# Editing a nanobody against YfgC

The nanobody covers a mostly helical surface of YfgC, an exported zinc metalloprotease from Enterobacteriaceae. On this surface, aromatic and aliphatic side chains lie among charged and polar ones, with a few loop residues completing the site.

Target sequence, possibly a single domain of the protein: MLQLNLANAYLQGGQPQEAANILNRYTFNNKDDSNGWDLLAQAEAALNNRDQELAARAEGYALAGRLDQAISLLSSASSQVKLGSLQQARYDARIDQLRQLQERFKPYTKM

Starting nanobody: QWQLVESGGGLVQAGGSLRLSCTASGFTDDDYIIGWYRQTAGNEREWVAFISHDGRTKYADSVKGRFTISRDNAKNTVYLQMNSLKPEDTAVYYCAALNLIFYLDSWGQGTPVTVSS

Backbone model:
């Protein structure tokens, strides 16, 4: 609560790096809070960190059960980073994890 | 806390094979992958391969068909079998554990591999 308000104040005050620093800690400790991911995406967008913006938005979609959208955003994030980079490996591995989850639950959601 | 120890590096002739091992202690976390990276002098670390907790694998294009990553969960060990080695594969090879969601990573000390022509 207080950290989200402080991060939002930094973001509105034109200090997106300070907001992102708070929000990286907040999302780590509150990974199921979509508000944290939404604000983190906004802070990363203001910093022009496109891959990190897309990854934060993807986590918000994953929380909402929208795995197709989350995968699409992570695929875009993977394409934004250098071939062979650490970040590309992380995005590709998360995509594979989400695809596996999607296939496992696909029969149960079609009933 | 993650501790990663690599072994198996050395000198080998082109066309030869090596198997690298990475023993991971102090963790069993579904939200991490374990992977291999390599670094040549003056360059950034380059991704080689990773393996997920449930055994899914992915490879860099430069090593597909030649390298195989595998995992022995009973030993908390990840292997990189490197076949058909080329001089271009000469590097220090690092084992790393990477969180899939957060920017958290742990690295081993590295094991040198030299491929002579």
């Amino acid at each position: 609560m207080l950290q989200l308000n402080l991060a939002n104040a930094y973001l509105q005050g034109g200090q997106p790096q300070e907001a992102a620093n708070i929000l990286n800690r907040y999302t780590f400790n509150n990974k199921d809070d979509s508000n944290g991911w939404d604000l983190l995406a906004q802070a990363e967008a203001a910093l022009n960190n496109r891959d990190q913006e897309l990854a934060a938005r993807a986590e918000g979609y994953a929380l909402a059960g929208r795995l197709d959208q989350a995968i699409s955003l992570l695929s875009s994030a993977s394409s934004q980073v250098k071939l062979g980079s650490l970040q590309q490996a992380r995005y590709d591995a998360r995509i594979d994890q989400l695809r596996q989850l999607q296939e496992r639950f696909k029969p149960y959601t079609k009933m | 806390q993650w501790q990663l120890v690599e072994s198996g590096g050395g000198l080998v002739q082109a066309g030869g094979s090596l198997r690298l091992s990475c023993t991971a202690s102090g963790f069993t976390d579904d939200d991490y992958i374990i992977g291999w990276y390599r670094q040549t002098a003056g360059n950034e670390r380059e991704w080689v391969a990773f393996i997920s907790h449930d055994g899914r694998t992915k490879y860099a294009d430069s090593v597909k068909g030649r390298f195989t990553i595998s995992r022995d969960n009973a030993k908390n060990t990840v292997y990189l079998q490197m076949n058909s080695l080329k001089p271009e594969d000469t590097a220090v090879y690092y084992c790393a554990a990477l969180n899939l969601i957060f920017y958290l990573d742990s690295w081993g000390q590295g094991t040198p591999v030299t491929v002579s022509s």

Every structure and binding effect here is computed, and none has been measured at the bench. Residues are numbered sequentially along each chain, without an antibody numbering scheme. Each step makes one edit to the template, meaning the best binder so far.

## Step 1: F102->S

Problem: Is F102->S, in CDR3, predicted to harm or help the complex?

Solution: It harms it, so the template stays. Binder F102 rests against target T27, F28, K31 and W37. Serine keeps the backbone hydrogen bond to target R90 but, of those four, reaches only F28. Binder L100 also loses target Q97. A small polar group probably leaves this aromatic patch poorly covered.

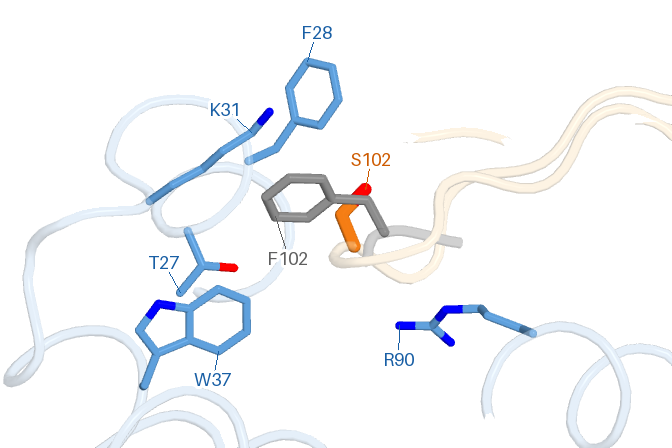
F102->S beside target T27, F28, K31, W37 and R90, with the old side chain gray, the new one orange and target residues blue. Dashes in these pictures mark polar contacts in a single prediction; the text follows the consensus of the predictions, so the two can differ.

## Step 2: I33->M

Problem: Is the nanobody a worse binder than the template after I33->M in CDR1?

Solution: Yes, it is predicted to bind worse, and isoleucine stays. The contact moves from target A93 to A89. Elsewhere, binder E44 loses its salt bridge to target K82, and binder F50 and L100 lose target A93 and Q97 respectively. The longer, flexible methionine may shift how the nanobody sits.

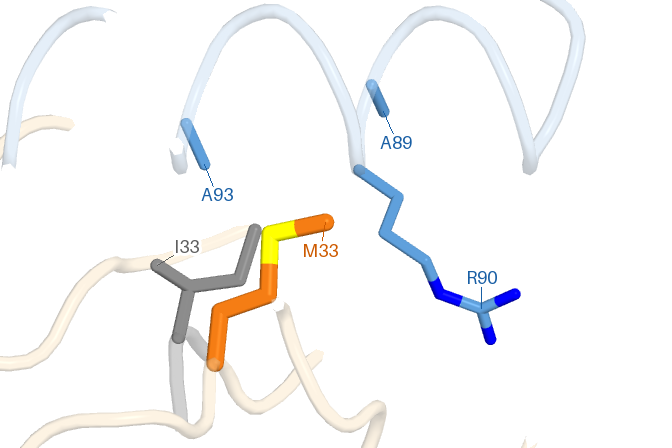
I33->M with target A89, R90 and A93.

## Step 3: L104->W

Problem: Is the CDR3 variant L104->W a weaker or stronger partner for the target?

Solution: Weaker, by prediction, so leucine remains. Both side chains lie against target F28. Tryptophan adds a backbone hydrogen bond to target R90, while binder F50 loses target A93. Accommodating the large ring may cost more than the bond returns.

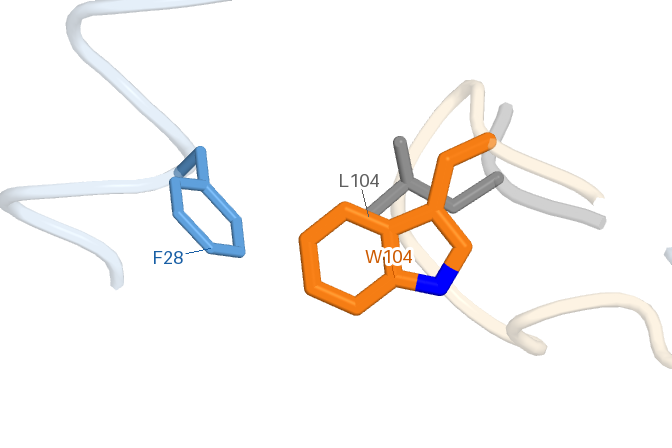
L104->W next to target F28.

## Step 4: L100->V

Problem: Good or bad for predicted binding: L100->V in CDR3?

Solution: Good, and this variant becomes the template. Leucine touches target A93 and Q97, whereas valine touches A93 and R94. Target R90 also gains a backbone hydrogen bond from binder L104 and a salt bridge with binder D105. The shorter hydrophobic side chain plausibly lets the loop settle against the helix.

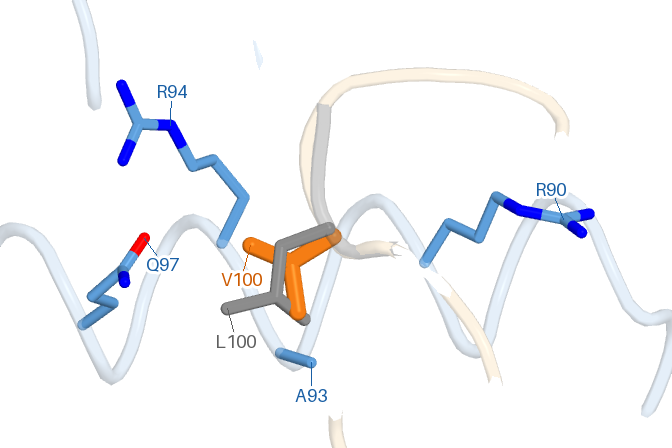
L100->V among target R90, A93, R94 and Q97.

## Step 5: I101->F

Problem: Judge the CDR3 variant I101->F: does predicted binding drop?

Solution: Yes, sharply, and the edit is discarded. Binder I101 fits against target W37, E59 and R94. Phenylalanine keeps these and adds target K31, so the contacts alone do not explain the loss. A rigid, flat ring may be the wrong shape for this spot.

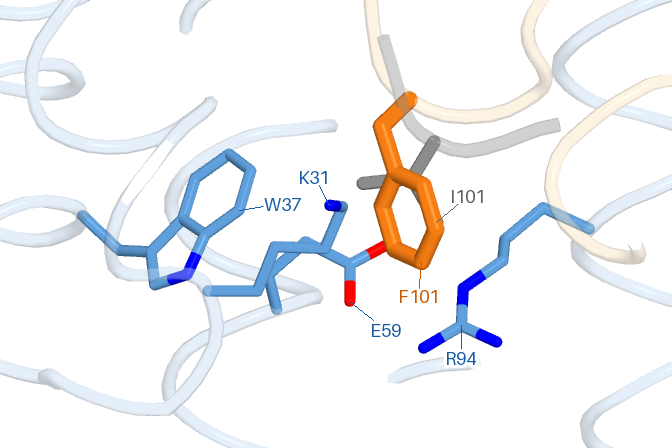
I101->F with target K31, W37, E59 and R94.

## Step 6: L104->D

Problem: Is L104->D harmful or helpful to the modelled complex?

Solution: Very harmful, so the template keeps leucine. Binder L104 covers target F28 and makes a backbone hydrogen bond to target R90. Aspartate loses both interactions and only grazes R90. A short, charged side chain is presumably a poor companion for an aromatic ring.

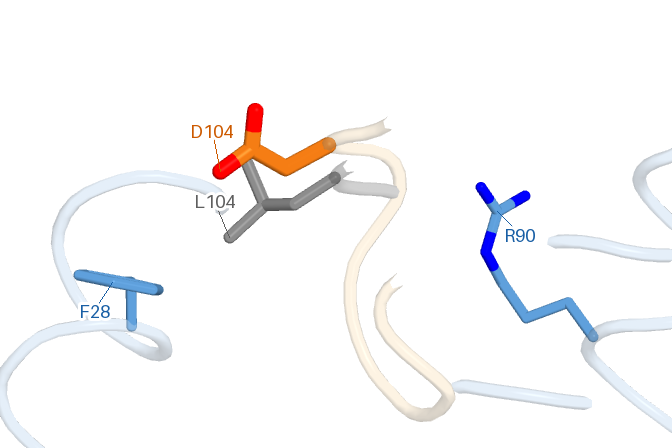
L104->D near target F28 and R90.

## Step 7: L98->A

Problem: Does L98->A, in CDR3, leave a worse binder than the template?

Solution: No, it is predicted to bind better, and A98 joins V100 in the template. Alanine still touches target L86, and binder framework residue Y37 gains hydrogen bonds to the backbone of target G84 and L86. Binder I33 moves from target A93 to A89, and binder L104 gives up its bond to target R90. Removing bulk seems to let the framework come closer.

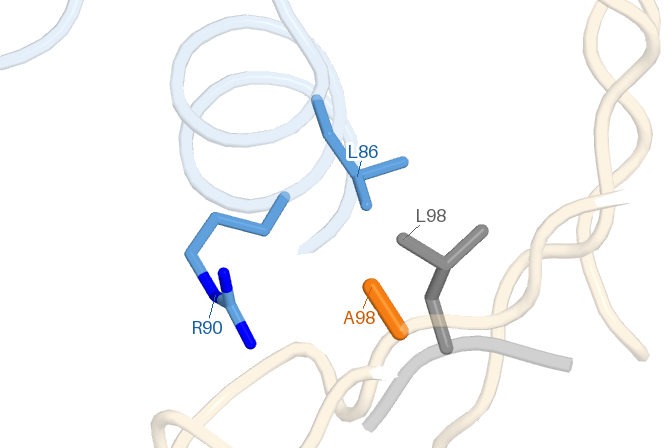
L98->A beside target L86 and R90.

## Step 8: F50->Y

Problem: Is the CDR2 variant F50->Y a weaker or stronger partner?

Solution: Apparently neither, in the prediction, and the template is unchanged. Either ring leans on target A89. The added hydroxyl finds no hydrogen-bond partner on the target, which may be why it matters so little.

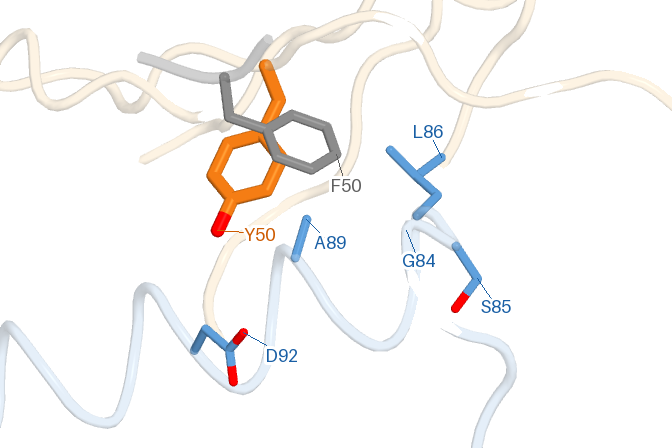
F50->Y with target G84, S85, L86, A89 and D92.

## Step 9: F102->W

Problem: Good or bad for computed binding: F102->W?

Solution: Bad, so phenylalanine stays. Tryptophan covers the same target residues, T27, F28, K31 and W37, and adds a hydrogen bond to T27, but the backbone bond to target R90 disappears. The larger ring may displace the loop's backbone.

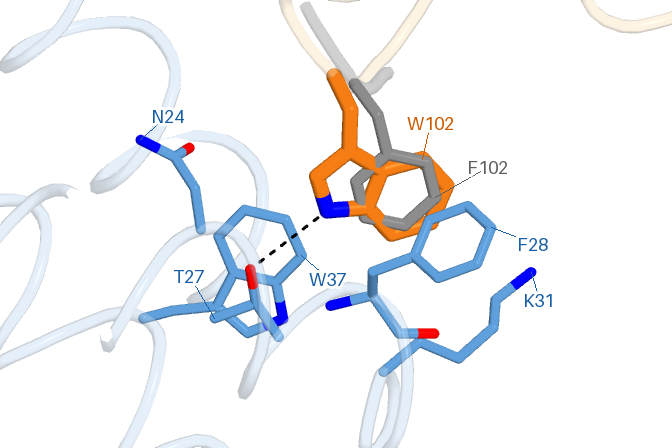
F102->W against target N24, T27, F28, K31 and W37.

## Step 10: I101->F

Problem: Judge I101->F on the template that now carries A98: does predicted binding drop?

Solution: Yes, steeply, and isoleucine is retained. The ring keeps target E59 and R94 but trades target W37 for K31. Binder Y103 also loses its hydrogen bond and packing with target Y91. Trimming binder position 98 does not appear to make room for a ring here.

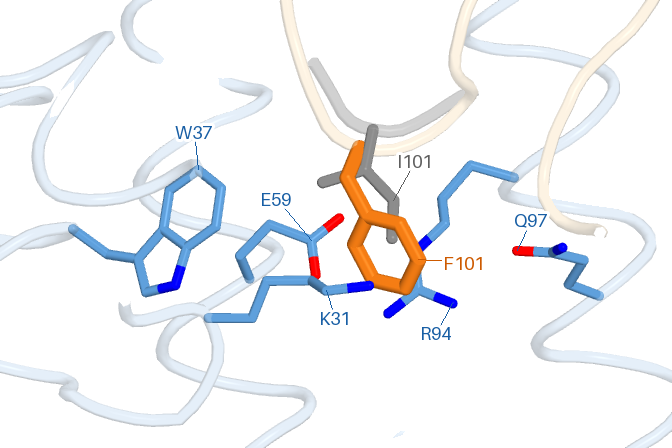
I101->F among target K31, W37, E59, R94 and Q97.

## Step 11: F102->Y

Problem: Is F102->Y expected to harm or help the complex?

Solution: Neither; it is roughly neutral and is not carried forward. Tyrosine loses target K31 but keeps T27, F28, W37 and the backbone bond to R90. Set beside serine and tryptophan, this suggests that a single six-membered ring suits the patch.

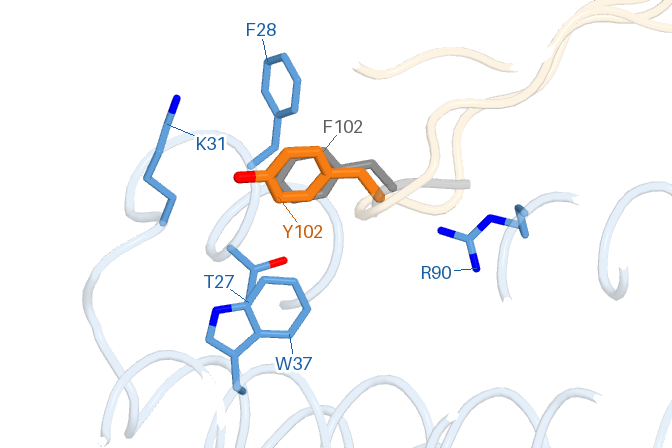
F102->Y with target T27, F28, K31, W37 and R90.

## Step 12: I33->L

Problem: Is the nanobody a worse binder than the template after I33->L?

Solution: No, it is predicted to bind about the same, and the template stands. Both isomers touch target A89. Binder K58 loses its salt bridge to target D92, and binder Y103 loses target R90, at little apparent cost. This position may tolerate a compact, branched side chain more easily than methionine.

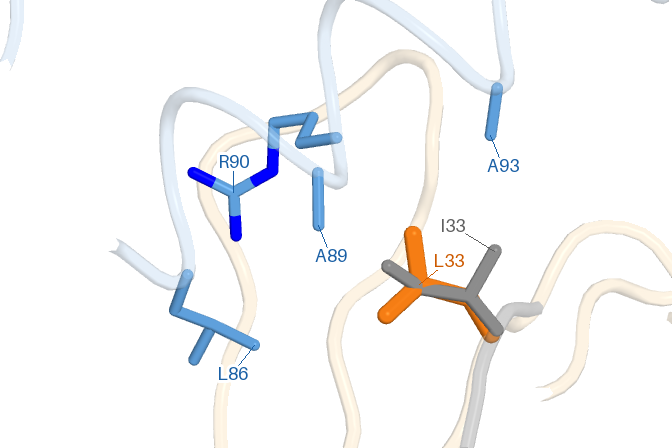
I33->L near target L86, A89, R90 and A93.

## Step 13: D31->S

Problem: Does D31->S, in CDR1, make a weaker or stronger partner?

Solution: Neither, as modelled, so the edit is set aside. Aspartate and serine each form a hydrogen bond with target Q97, and one small polar group seems to stand in for the other.

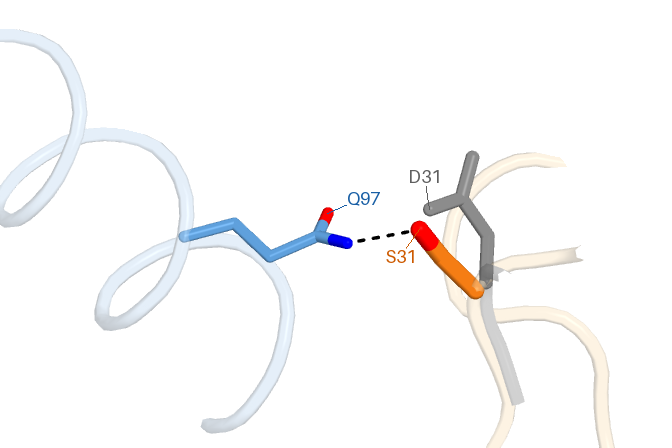
D31->S beside target Q97.

## Step 14: A98->W

Problem: Good or bad for predicted binding: A98->W?

Solution: Very bad, and alanine stays. Tryptophan reaches beyond target L86 to A89 and R90, and binder I33 regains target A93. However, binder A96 loses target L86, and binder Y103 loses its hold on target Y91. The ring probably wedges the surfaces apart, consistent with alanine outperforming leucine here.

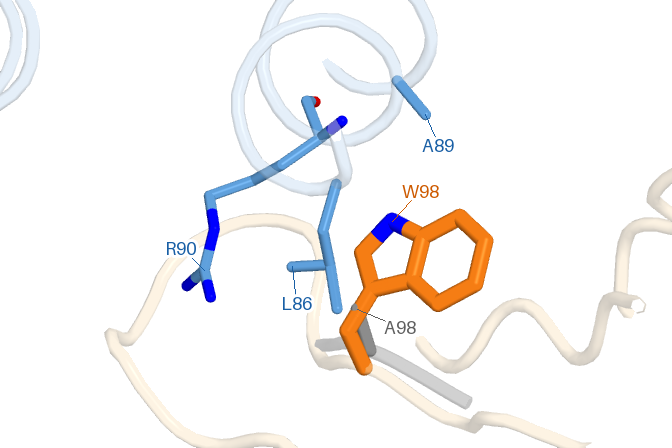
A98->W against target L86, A89 and R90.

## Step 15: F50->V

Problem: Judge the F50->V variant: does computed binding drop?

Solution: No, it holds steady, and the template keeps F50. Valine still reaches target A89, and binder A98 picks up target R90. With phenylalanine, tyrosine and valine faring alike, a ring seems dispensable here.

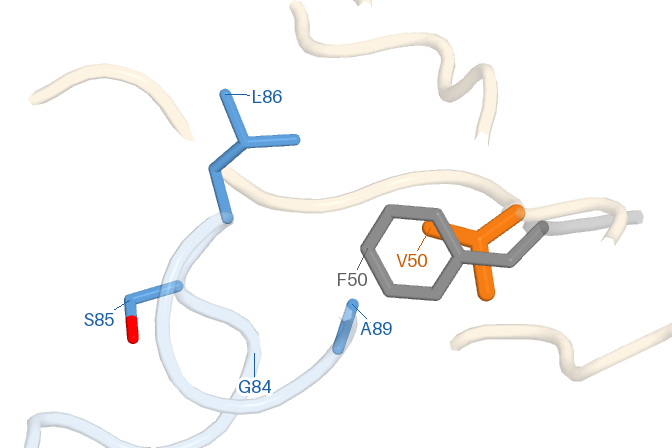
F50->V with target G84, S85, L86 and A89.

## Step 16: D31->N

Problem: Is D31->N harmful or helpful to the predicted complex?

Solution: Helpful, and N31 enters the template. Asparagine forms a hydrogen bond with target Q97 just as aspartate does, so the contacts do not explain the gain. Losing the charge cannot be the whole story, since serine brings no benefit. The amide may simply pair better with glutamine.

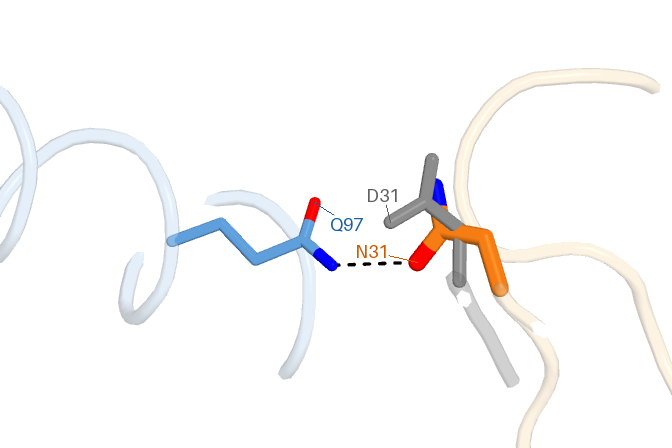
D31->N next to target Q97.

## Step 17: Y103->T

Problem: Does the nanobody bind worse than the template after Y103->T in CDR3?

Solution: No, predicted binding is about the same, and tyrosine stays. Threonine exchanges the ring's contacts with target Q52 and Q87 for a hydrogen bond to target R90. A backbone bond to R90 also passes from binder N99 to binder I101. The gains and losses may cancel.

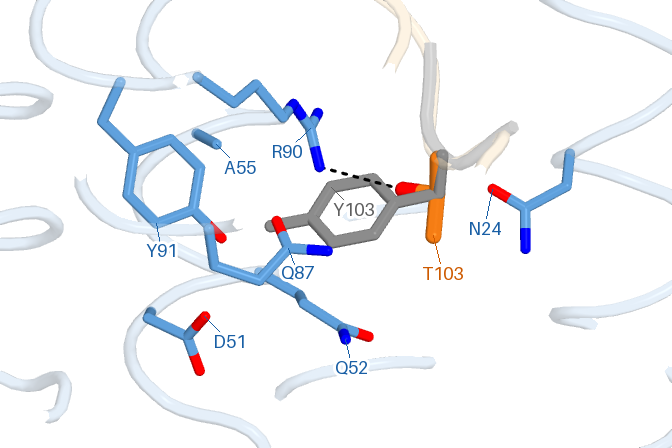
Y103->T amid target residues including Q52, Q87, R90 and Y91.

## Step 18: I101->F

Problem: With N31 in the template, is the I101->F variant a weaker or stronger partner?

Solution: Far weaker, by prediction, and the edit is dropped. Phenylalanine keeps target W37, E59 and R94 and adds K31 and a backbone bond to R90, while binder V100 loses target A93. A large loss on three different templates points to a poor fit for the ring itself.

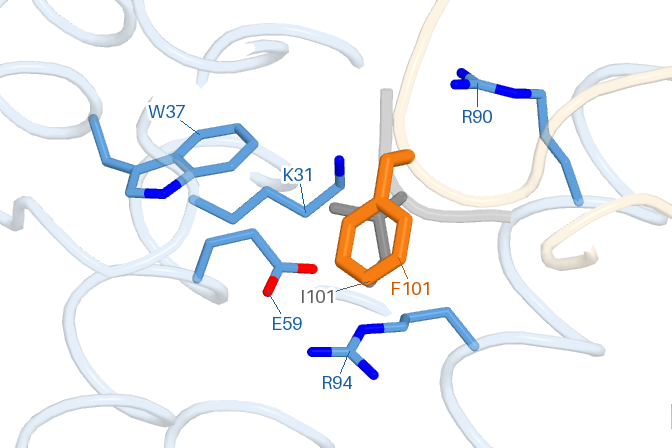
I101->F beside target K31, W37, E59, R90 and R94.

## What the target wants

The best design carries D31->N, L98->A and L100->V, and is predicted to bind far better than the starting nanobody, with a confidently modelled interface.

Its sequence: QWQLVESGGGLVQAGGSLRLSCTASGFTDDNYIIGWYRQTAGNEREWVAFISHDGRTKYADSVKGRFTISRDNAKNTVYLQMNSLKPEDTAVYYCAAANVIFYLDSWGQGTPVTVSS

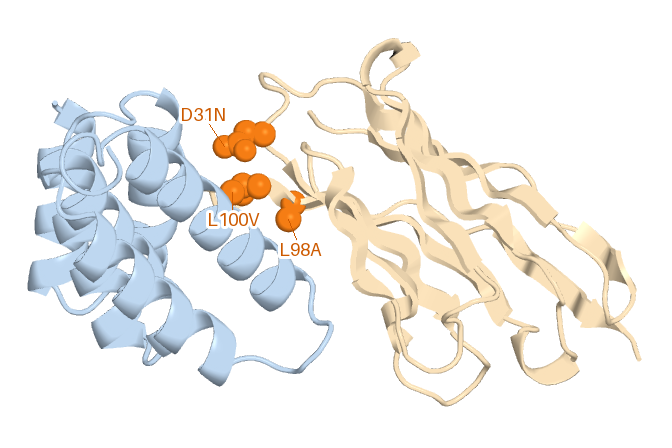
The whole final complex, with the target pale blue, the binder pale orange and the side chains that differ from the start as orange spheres.

CDR3 carries much of the modelled interface. The predictions favor alanine at binder position 98, over target L86, and valine at 100, against target A93 and R94. They favor isoleucine over phenylalanine at 101, facing target W37, E59 and R94. Binder position 102 does best with phenylalanine or tyrosine on the target's F28 and W37 patch, and 104 with leucine beside target F28.

In CDR1, the predictions favor asparagine at 31, opposite target Q97, and isoleucine or leucine at 33. Binder positions 50 and 103 tolerate the smaller side chains tried. The framework also takes part, with binder Y37 bonding to the target's backbone and binder E44 pairing with target K82.

The predictions argue most strongly against tryptophan at binder position 98, phenylalanine at 101 and aspartate at 104. They also disfavor methionine at 33, serine at 102, and tryptophan at 102 or 104. On this surface, they favor side chains that appear to fit the available space, even when a larger one would touch more of the target.